Side-chain substitutions in a nanobody against an ABM domain protein

A methionine at the head of an aspartate-rich loop marked the binding site on this target, an ABM domain-containing protein from Alphaproteobacteria. All structures and binding outcomes here were computed, with no measured affinities behind them.

Target sequence: MAVSGDKDYADKPIGYYRLKERMLTEIITVLATSTLAPGVSEEEFVEASDQFQSDFVSKQPGVLRRELLRKESGGYLEIIQFRSAEDLADVLEKEKTSEACHAYLKKILMDDTNDSGLQTCASLATYP

Starting nanobody: QVQLVESGGGLVQAGGSLRLSCTASGRTSSLGVVAWFRQAPGKERDRVSAIRINFGITWYHDSVKGRFTISRDNAKNTVYLQMNSLKPEDTAVYYCAAGPSPRAVPSSDFKYWGQGTQVTVSS

Modelled complex:
Amino acid sequence: MAVSGDKDYADKPIGYYRLKERMLTEIITVLATSTLAPGVSEEEFVEASDQFQSDFVSKQPGVLRRELLRKESGGYLEIIQFRSAEDLADVLEKEKTSEACHAYLKKILMDDTNDSGLQTCASLATYP
Amino acid sequence: QVQLVESGGGLVQAGGSLRLSCTASGRTSSLGVVAWFRQAPGKERDRVSAIRINFGITWYHDSVKGRFTISRDNAKNTVYLQMNSLKPEDTAVYYCAAGPSPRAVPSSDFKYWGQGTQVTVSS
């Protein structure tokens, strides 16, 4: 019987396995900033977001929470919380072929002067 | 893992044309967006154009709109930038970049980068 996993345990400090296990199970929060494309109203943006939620996001077991925010300073912030980094990768892959996702993204200005990009964070704690 | 290779750069007179190519190899099915960036000496890197691979949705910076065209050939894993009516201010190193998310916008969102190809437009 192959026991290669035992060798990995024996060759590495105990803290290595605790850290690795923690990283694999960490909840991931992604923050996506956006500005609306020219001529797009907030109502149209929210409608596209609702459709994206209904047609795609709600069907992704790896998405724990999604919220779309208007910033006081102007512009928008989307918060998406994923069960794990693996689930984030899976959802990103499926977004590529989602018509609802691309229809939503067409409402957003593609201009790097006003966008801090996608920020991926490990969620250290979540409070109800 | 994806590798990107640019080609087609060179020296051209103002008003001329060049076509840049960006060929992807490796796990190319993992890509959601491809973009062309450029950087002139002493300037920040700017996004010139982008294409969302699966639906062919394109974007252009205002400074190149109407003159540059981004296109794809998914069978060849290649993205092209056709640059017409070139101006001296288009002189820069042009980089092809790609990311797994169709959401990618600033250069920090792009995971894979080519080596760059020089475009020089003489007056």

Numbering runs sequentially along each chain, not by an antibody scheme. Each step made one nanobody substitution in the parent sequence, the best design up to that point.

The first step, R103W, replaced a CDR3 arginine that formed salt bridges with target Glu78 and Glu95 and lay against Leu105 and Leu118. Predicted affinity fell sharply. No reliable binding pose emerged, probably because tryptophan could not pair with the two acids.

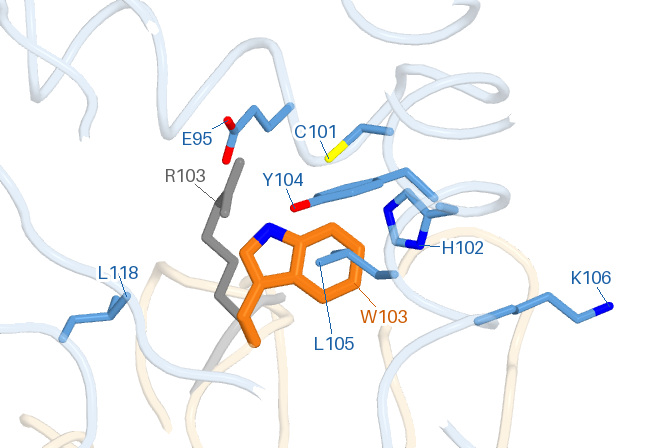
R103W overlaid on the parent pose near target Glu95, Leu105 and Leu118, with the old side chain gray, the new one orange and target residues blue. The close-ups each come from a single predicted structure, whose polar contacts are dashed; a bond that most other predictions lack is treated as absent in the text.

V105R changed a CDR3 valine that rested on target Asp111. Predicted affinity was essentially unchanged, and the parent sequence stayed. The arginine reached the target's Thr33 backbone, Met110 and Asp115, but these contacts brought no evident benefit.

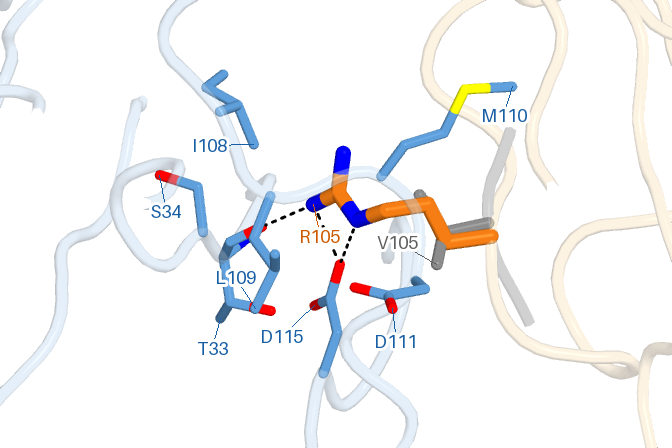
V105R with target Thr33, Met110, Asp111 and Asp115.

In CDR2, R52T shortened an arginine lying against target His102, Leu105 and Met110. The predicted loss was large. The complex could not be modelled with confidence, suggesting that threonine lacked the reach to cover this patch.

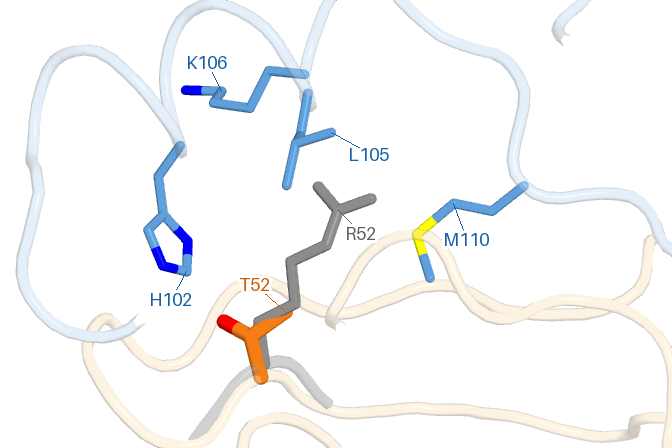
R52T overlaid on the parent pose beside target His102, Leu105 and Met110.

P102V replaced a CDR3 proline that touched target Lys96, His102 and Leu105. The variant was a better predicted binder and became the parent sequence. Valine kept the Lys96 and Leu105 contacts but not His102. Its branched shape or freer backbone may have fitted the helical surface better, though the contacts alone did not explain the gain.

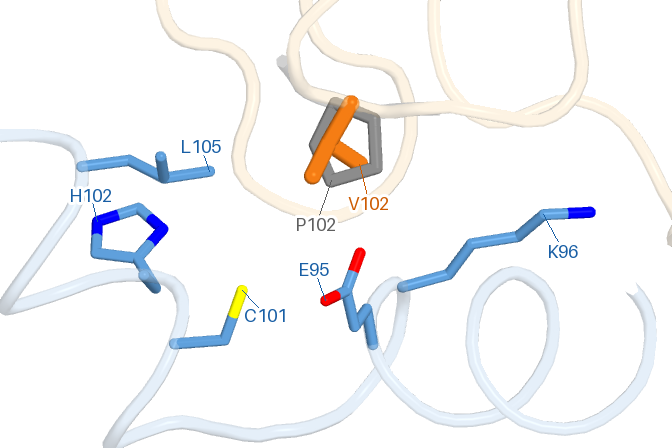
P102V with target Lys96, His102 and Leu105.

N54D put an acid in place of the CDR2 asparagine beside target Lys96. Predicted affinity fell, and the substitution was dropped. Aspartate formed a salt bridge with the lysine, but the cost of shedding water from both charges may have cancelled any benefit.

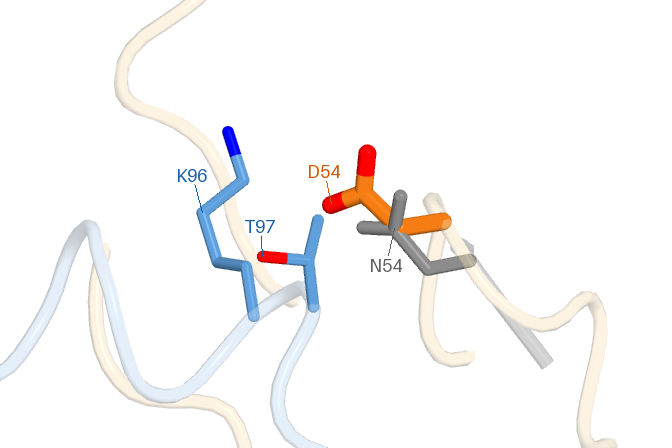
N54D with target Lys96 and Thr97.

F55P removed a CDR2 ring that spanned target Thr97, Ser98, Glu99 and His102. This was a much poorer predicted binder, with no dependable pose. Proline offered far less surface and may also have distorted the loop.

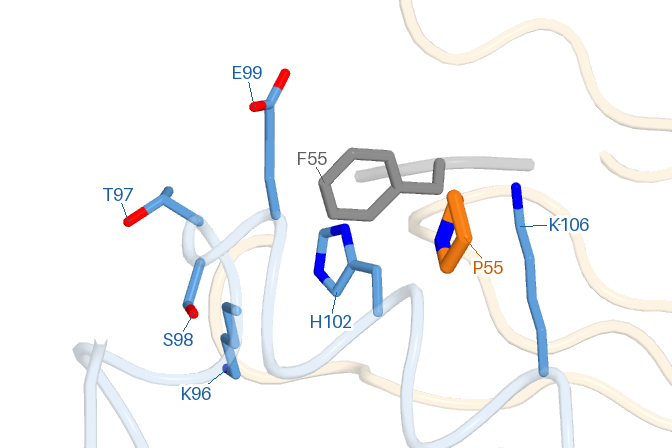
F55P with target Thr97, Ser98, Glu99 and His102.

F55W gave the same four target residues a larger ring. The result was a predicted loss, and phenylalanine stayed. Tryptophan retained only Thr97 and His102, although nanobody Asn54 gained a hydrogen bond to the target's Lys96 backbone. The site apparently suited phenylalanine's particular shape.

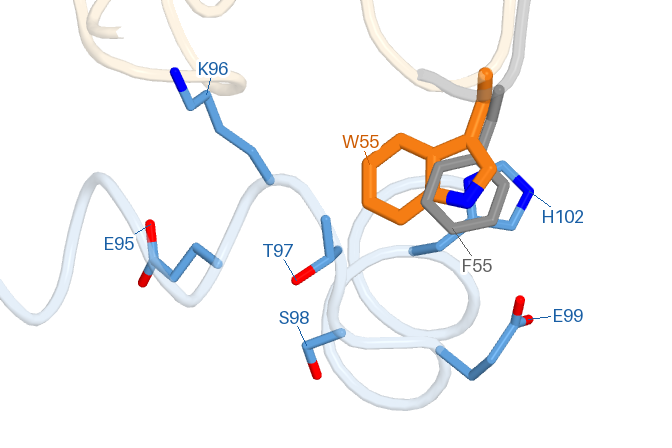
F55W with target Lys96, Thr97, Ser98, Glu99 and His102.

G32Q added a side chain to a CDR1 glycine that only grazed target Lys96. Predicted affinity dropped steeply. No trustworthy pose was found, perhaps because glutamine was too long for the space beside the helix.

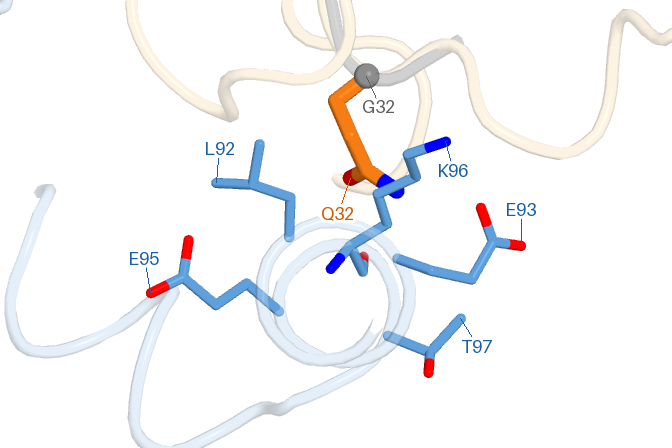
G32Q overlaid on the parent pose near target Leu92, Glu95 and Lys96.

V105R was next tested in the parent sequence carrying P102V, where nanobody Val105 lay against target Asp115. Predicted affinity rose, and the substitution was carried forward. Arginine again hydrogen-bonded to the target's Thr33 backbone, leaned on Met110 and formed a salt bridge with Asp115, while nanobody Arg52 left Met110. A long cation suited the acidic loop, but since the same contacts had been neutral earlier, the benefit seemed to depend on nanobody Val102.

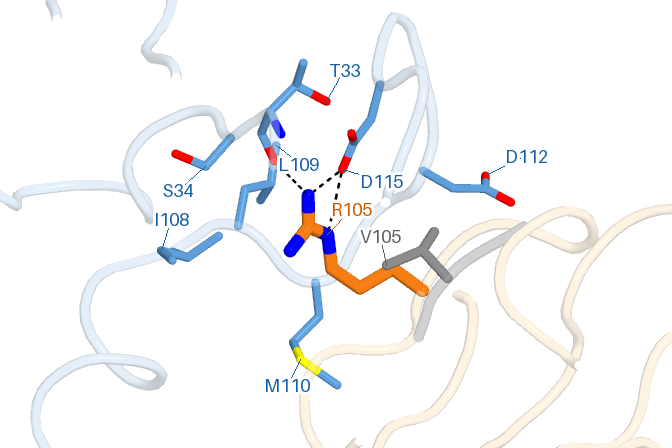
V105R with target Thr33, Met110 and Asp115.

P100R replaced the CDR3 proline resting on target Leu92. Predicted binding stayed about level, and proline was retained. Arginine barely reached the leucine, which suggested that this contact contributed little.

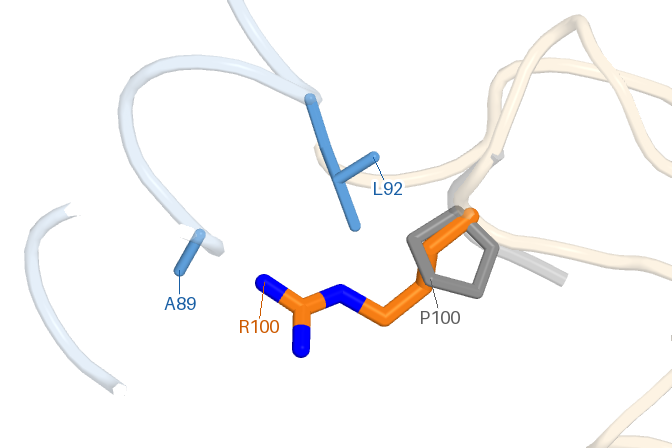
P100R with target Ala89 and Leu92.

R103W was repeated in the current parent sequence, where the arginine still bridged target Glu78 and Glu95. Again the predicted loss was large. This time a pose formed, with tryptophan hydrogen-bonded to target Glu95 and nestled against Tyr104, Leu105, Ile108 and Leu118. Both salt bridges were gone, however, as were the hydrogen bonds from nanobody Ser29 to target Lys96 and from nanobody Asp109 to target Leu118. Extra hydrophobic contact apparently could not replace the charge pairing.

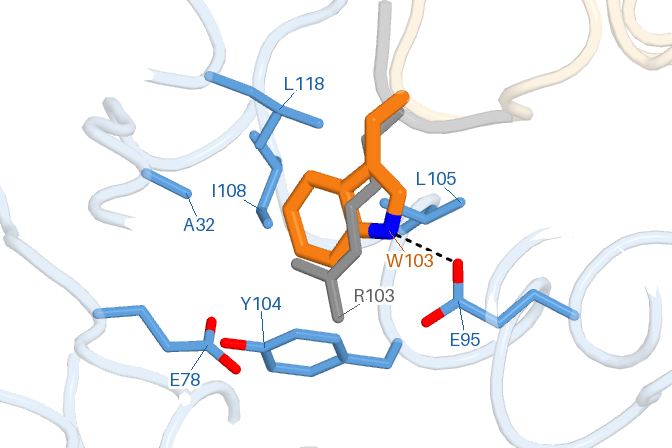
R103W with target Glu78, Glu95, Tyr104, Leu105, Ile108 and Leu118.

I57D changed a CDR2 isoleucine that by then only brushed target His102. The variant was a far better predicted binder and took over as the parent sequence. Aspartate sat against His102 and hydrogen-bonded to it, plausibly turning an underused hydrophobic position into a specific polar contact. Nanobody Arg47, Phe55 and Arg105 also gained contacts with target Thr113, Lys96 and Thr33, respectively.

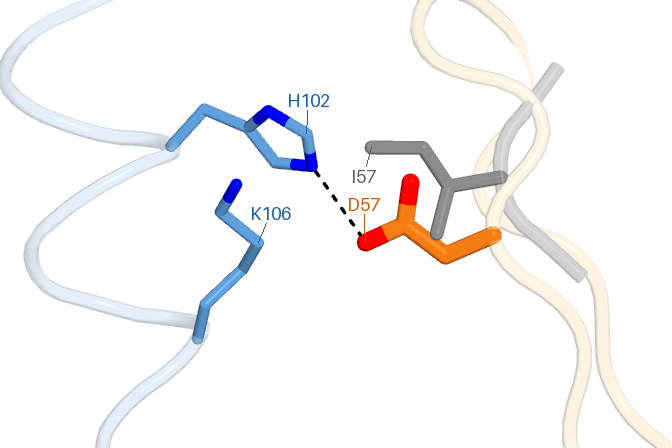
I57D with target His102 and Lys106.

R105S shortened the CDR3 arginine, which now engaged target Thr33, Met110, Asp112 and Asp115. Predicted affinity fell, so arginine stayed. Serine made only glancing contact with target Met110 and Asp111, and framework Arg47 traded its hydrogen bond to the Met110 backbone for a salt bridge with Asp111. In this background, the position appeared to need length and charge.

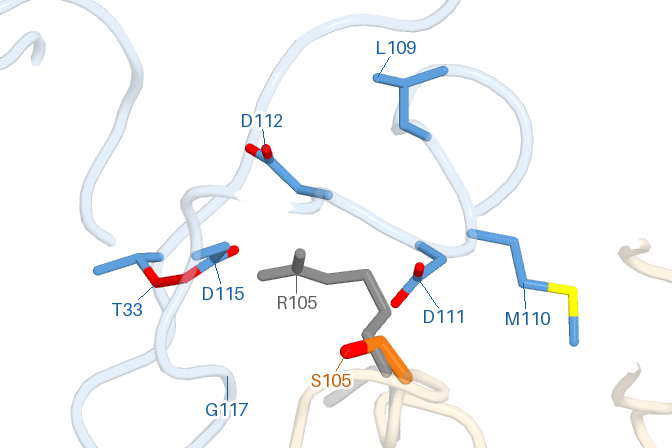
R105S with target Thr33, Met110, Asp111, Asp112 and Asp115.

A104Y enlarged a CDR3 alanine at the fringe of target Met110. The variant was a poorer predicted binder and was set aside. Tyrosine found no lasting partner, while nanobody Arg47 lost its hydrogen bond to the target backbone and Phe55 lost target Thr97 and Glu99. The added bulk may have shifted the nanobody.

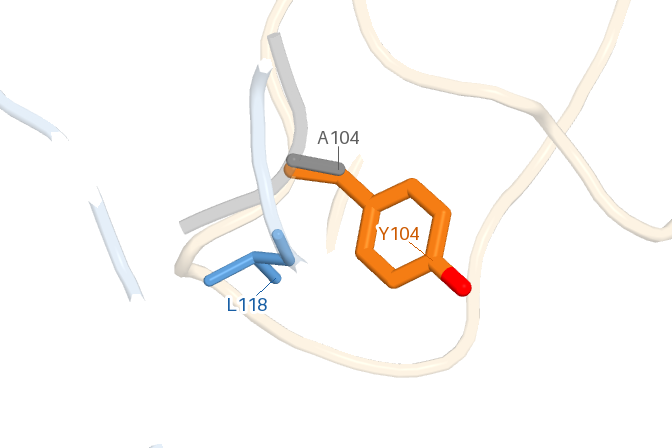
A104Y with target Leu118.

G32A added a methyl group to the CDR1 glycine bordering target Lys96. There was no appreciable predicted change, and the parent sequence was kept. Alanine settled against the lysine, so the space seemed to admit a methyl group, though not the earlier glutamine.

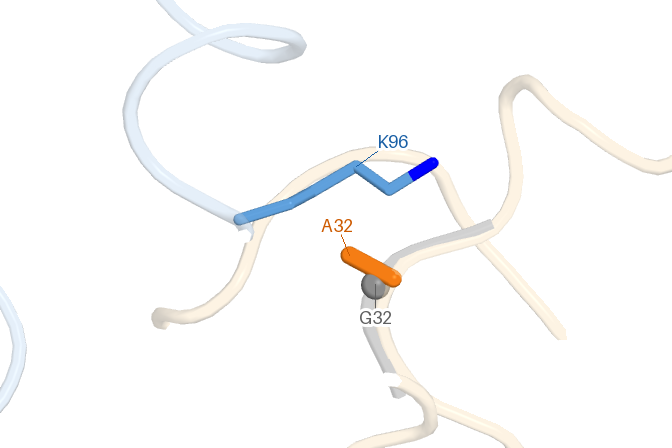
G32A with target Lys96.

P106G removed the CDR3 proline lying on target Thr113 and Gly117. A predicted loss followed, and proline remained. Glycine scarcely met target Thr113 and Asp115, and nanobody Arg103 lost contact with target Leu105. The proline ring probably supplied both contact surface and loop rigidity.

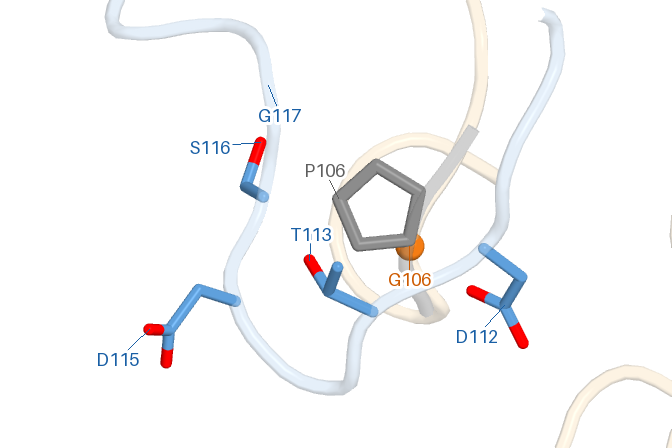
P106G with target Thr113, Asp115 and Gly117.

N54D was tried again, with the asparagine still against target Lys96. Predicted affinity held roughly steady, and the substitution was not adopted. Aspartate formed the salt bridge once more and also touched target Thr97, but in neither background did this charge pair yield a predicted gain.

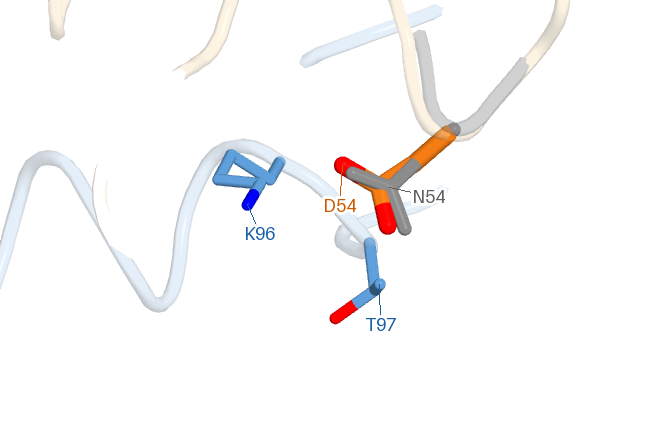
N54D beside target Lys96 and Thr97.

The best design overall carried I57D+P102V+V105R. It was a far better predicted binder than the starting nanobody, and its interface was modelled with confidence.

Final nanobody: QVQLVESGGGLVQAGGSLRLSCTASGRTSSLGVVAWFRQAPGKERDRVSAIRINFGDTWYHDSVKGRFTISRDNAKNTVYLQMNSLKPEDTAVYYCAAGPSVRARPSSDFKYWGQGTQVTVSS

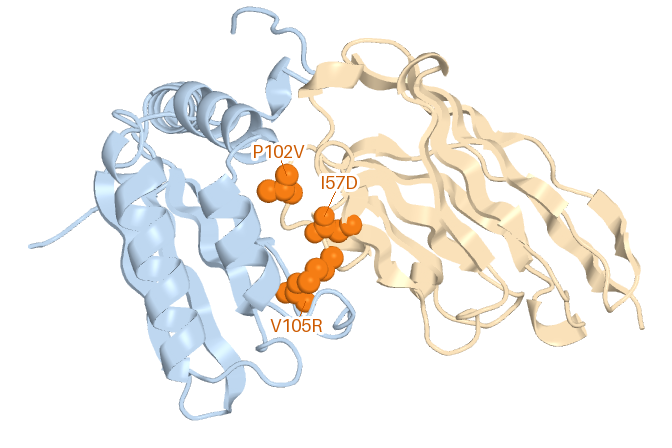
The final complex, with the target pale blue, the nanobody pale orange and the substituted side chains shown as orange spheres.

For this target, the predictions favored two arginines in CDR3: Arg103 to pair with target Glu78 and Glu95, and Arg105 to reach Thr33 and Asp115, the latter helping only once nanobody Val102 lay against target Lys96 and Leu105. In CDR2 they favored the long Arg52 over target Leu105, Phe55 across the stretch from Lys96 to His102, and an aspartate at position 57 to hydrogen-bond with target His102. Nanobody Pro106 suited the loop at target Thr113 and Gly117. Nanobody Arg47 and Trp59 at target Met110, and Asp109 at target Leu118, completed the interface but were never varied.

The predictions argued against tryptophan at nanobody positions 55 and 103, proline at 55, shorter side chains at 52, 105 and 106, and bulk at 32 and 104. An acid at position 54 offered no predicted advantage, even with a salt bridge to target Lys96.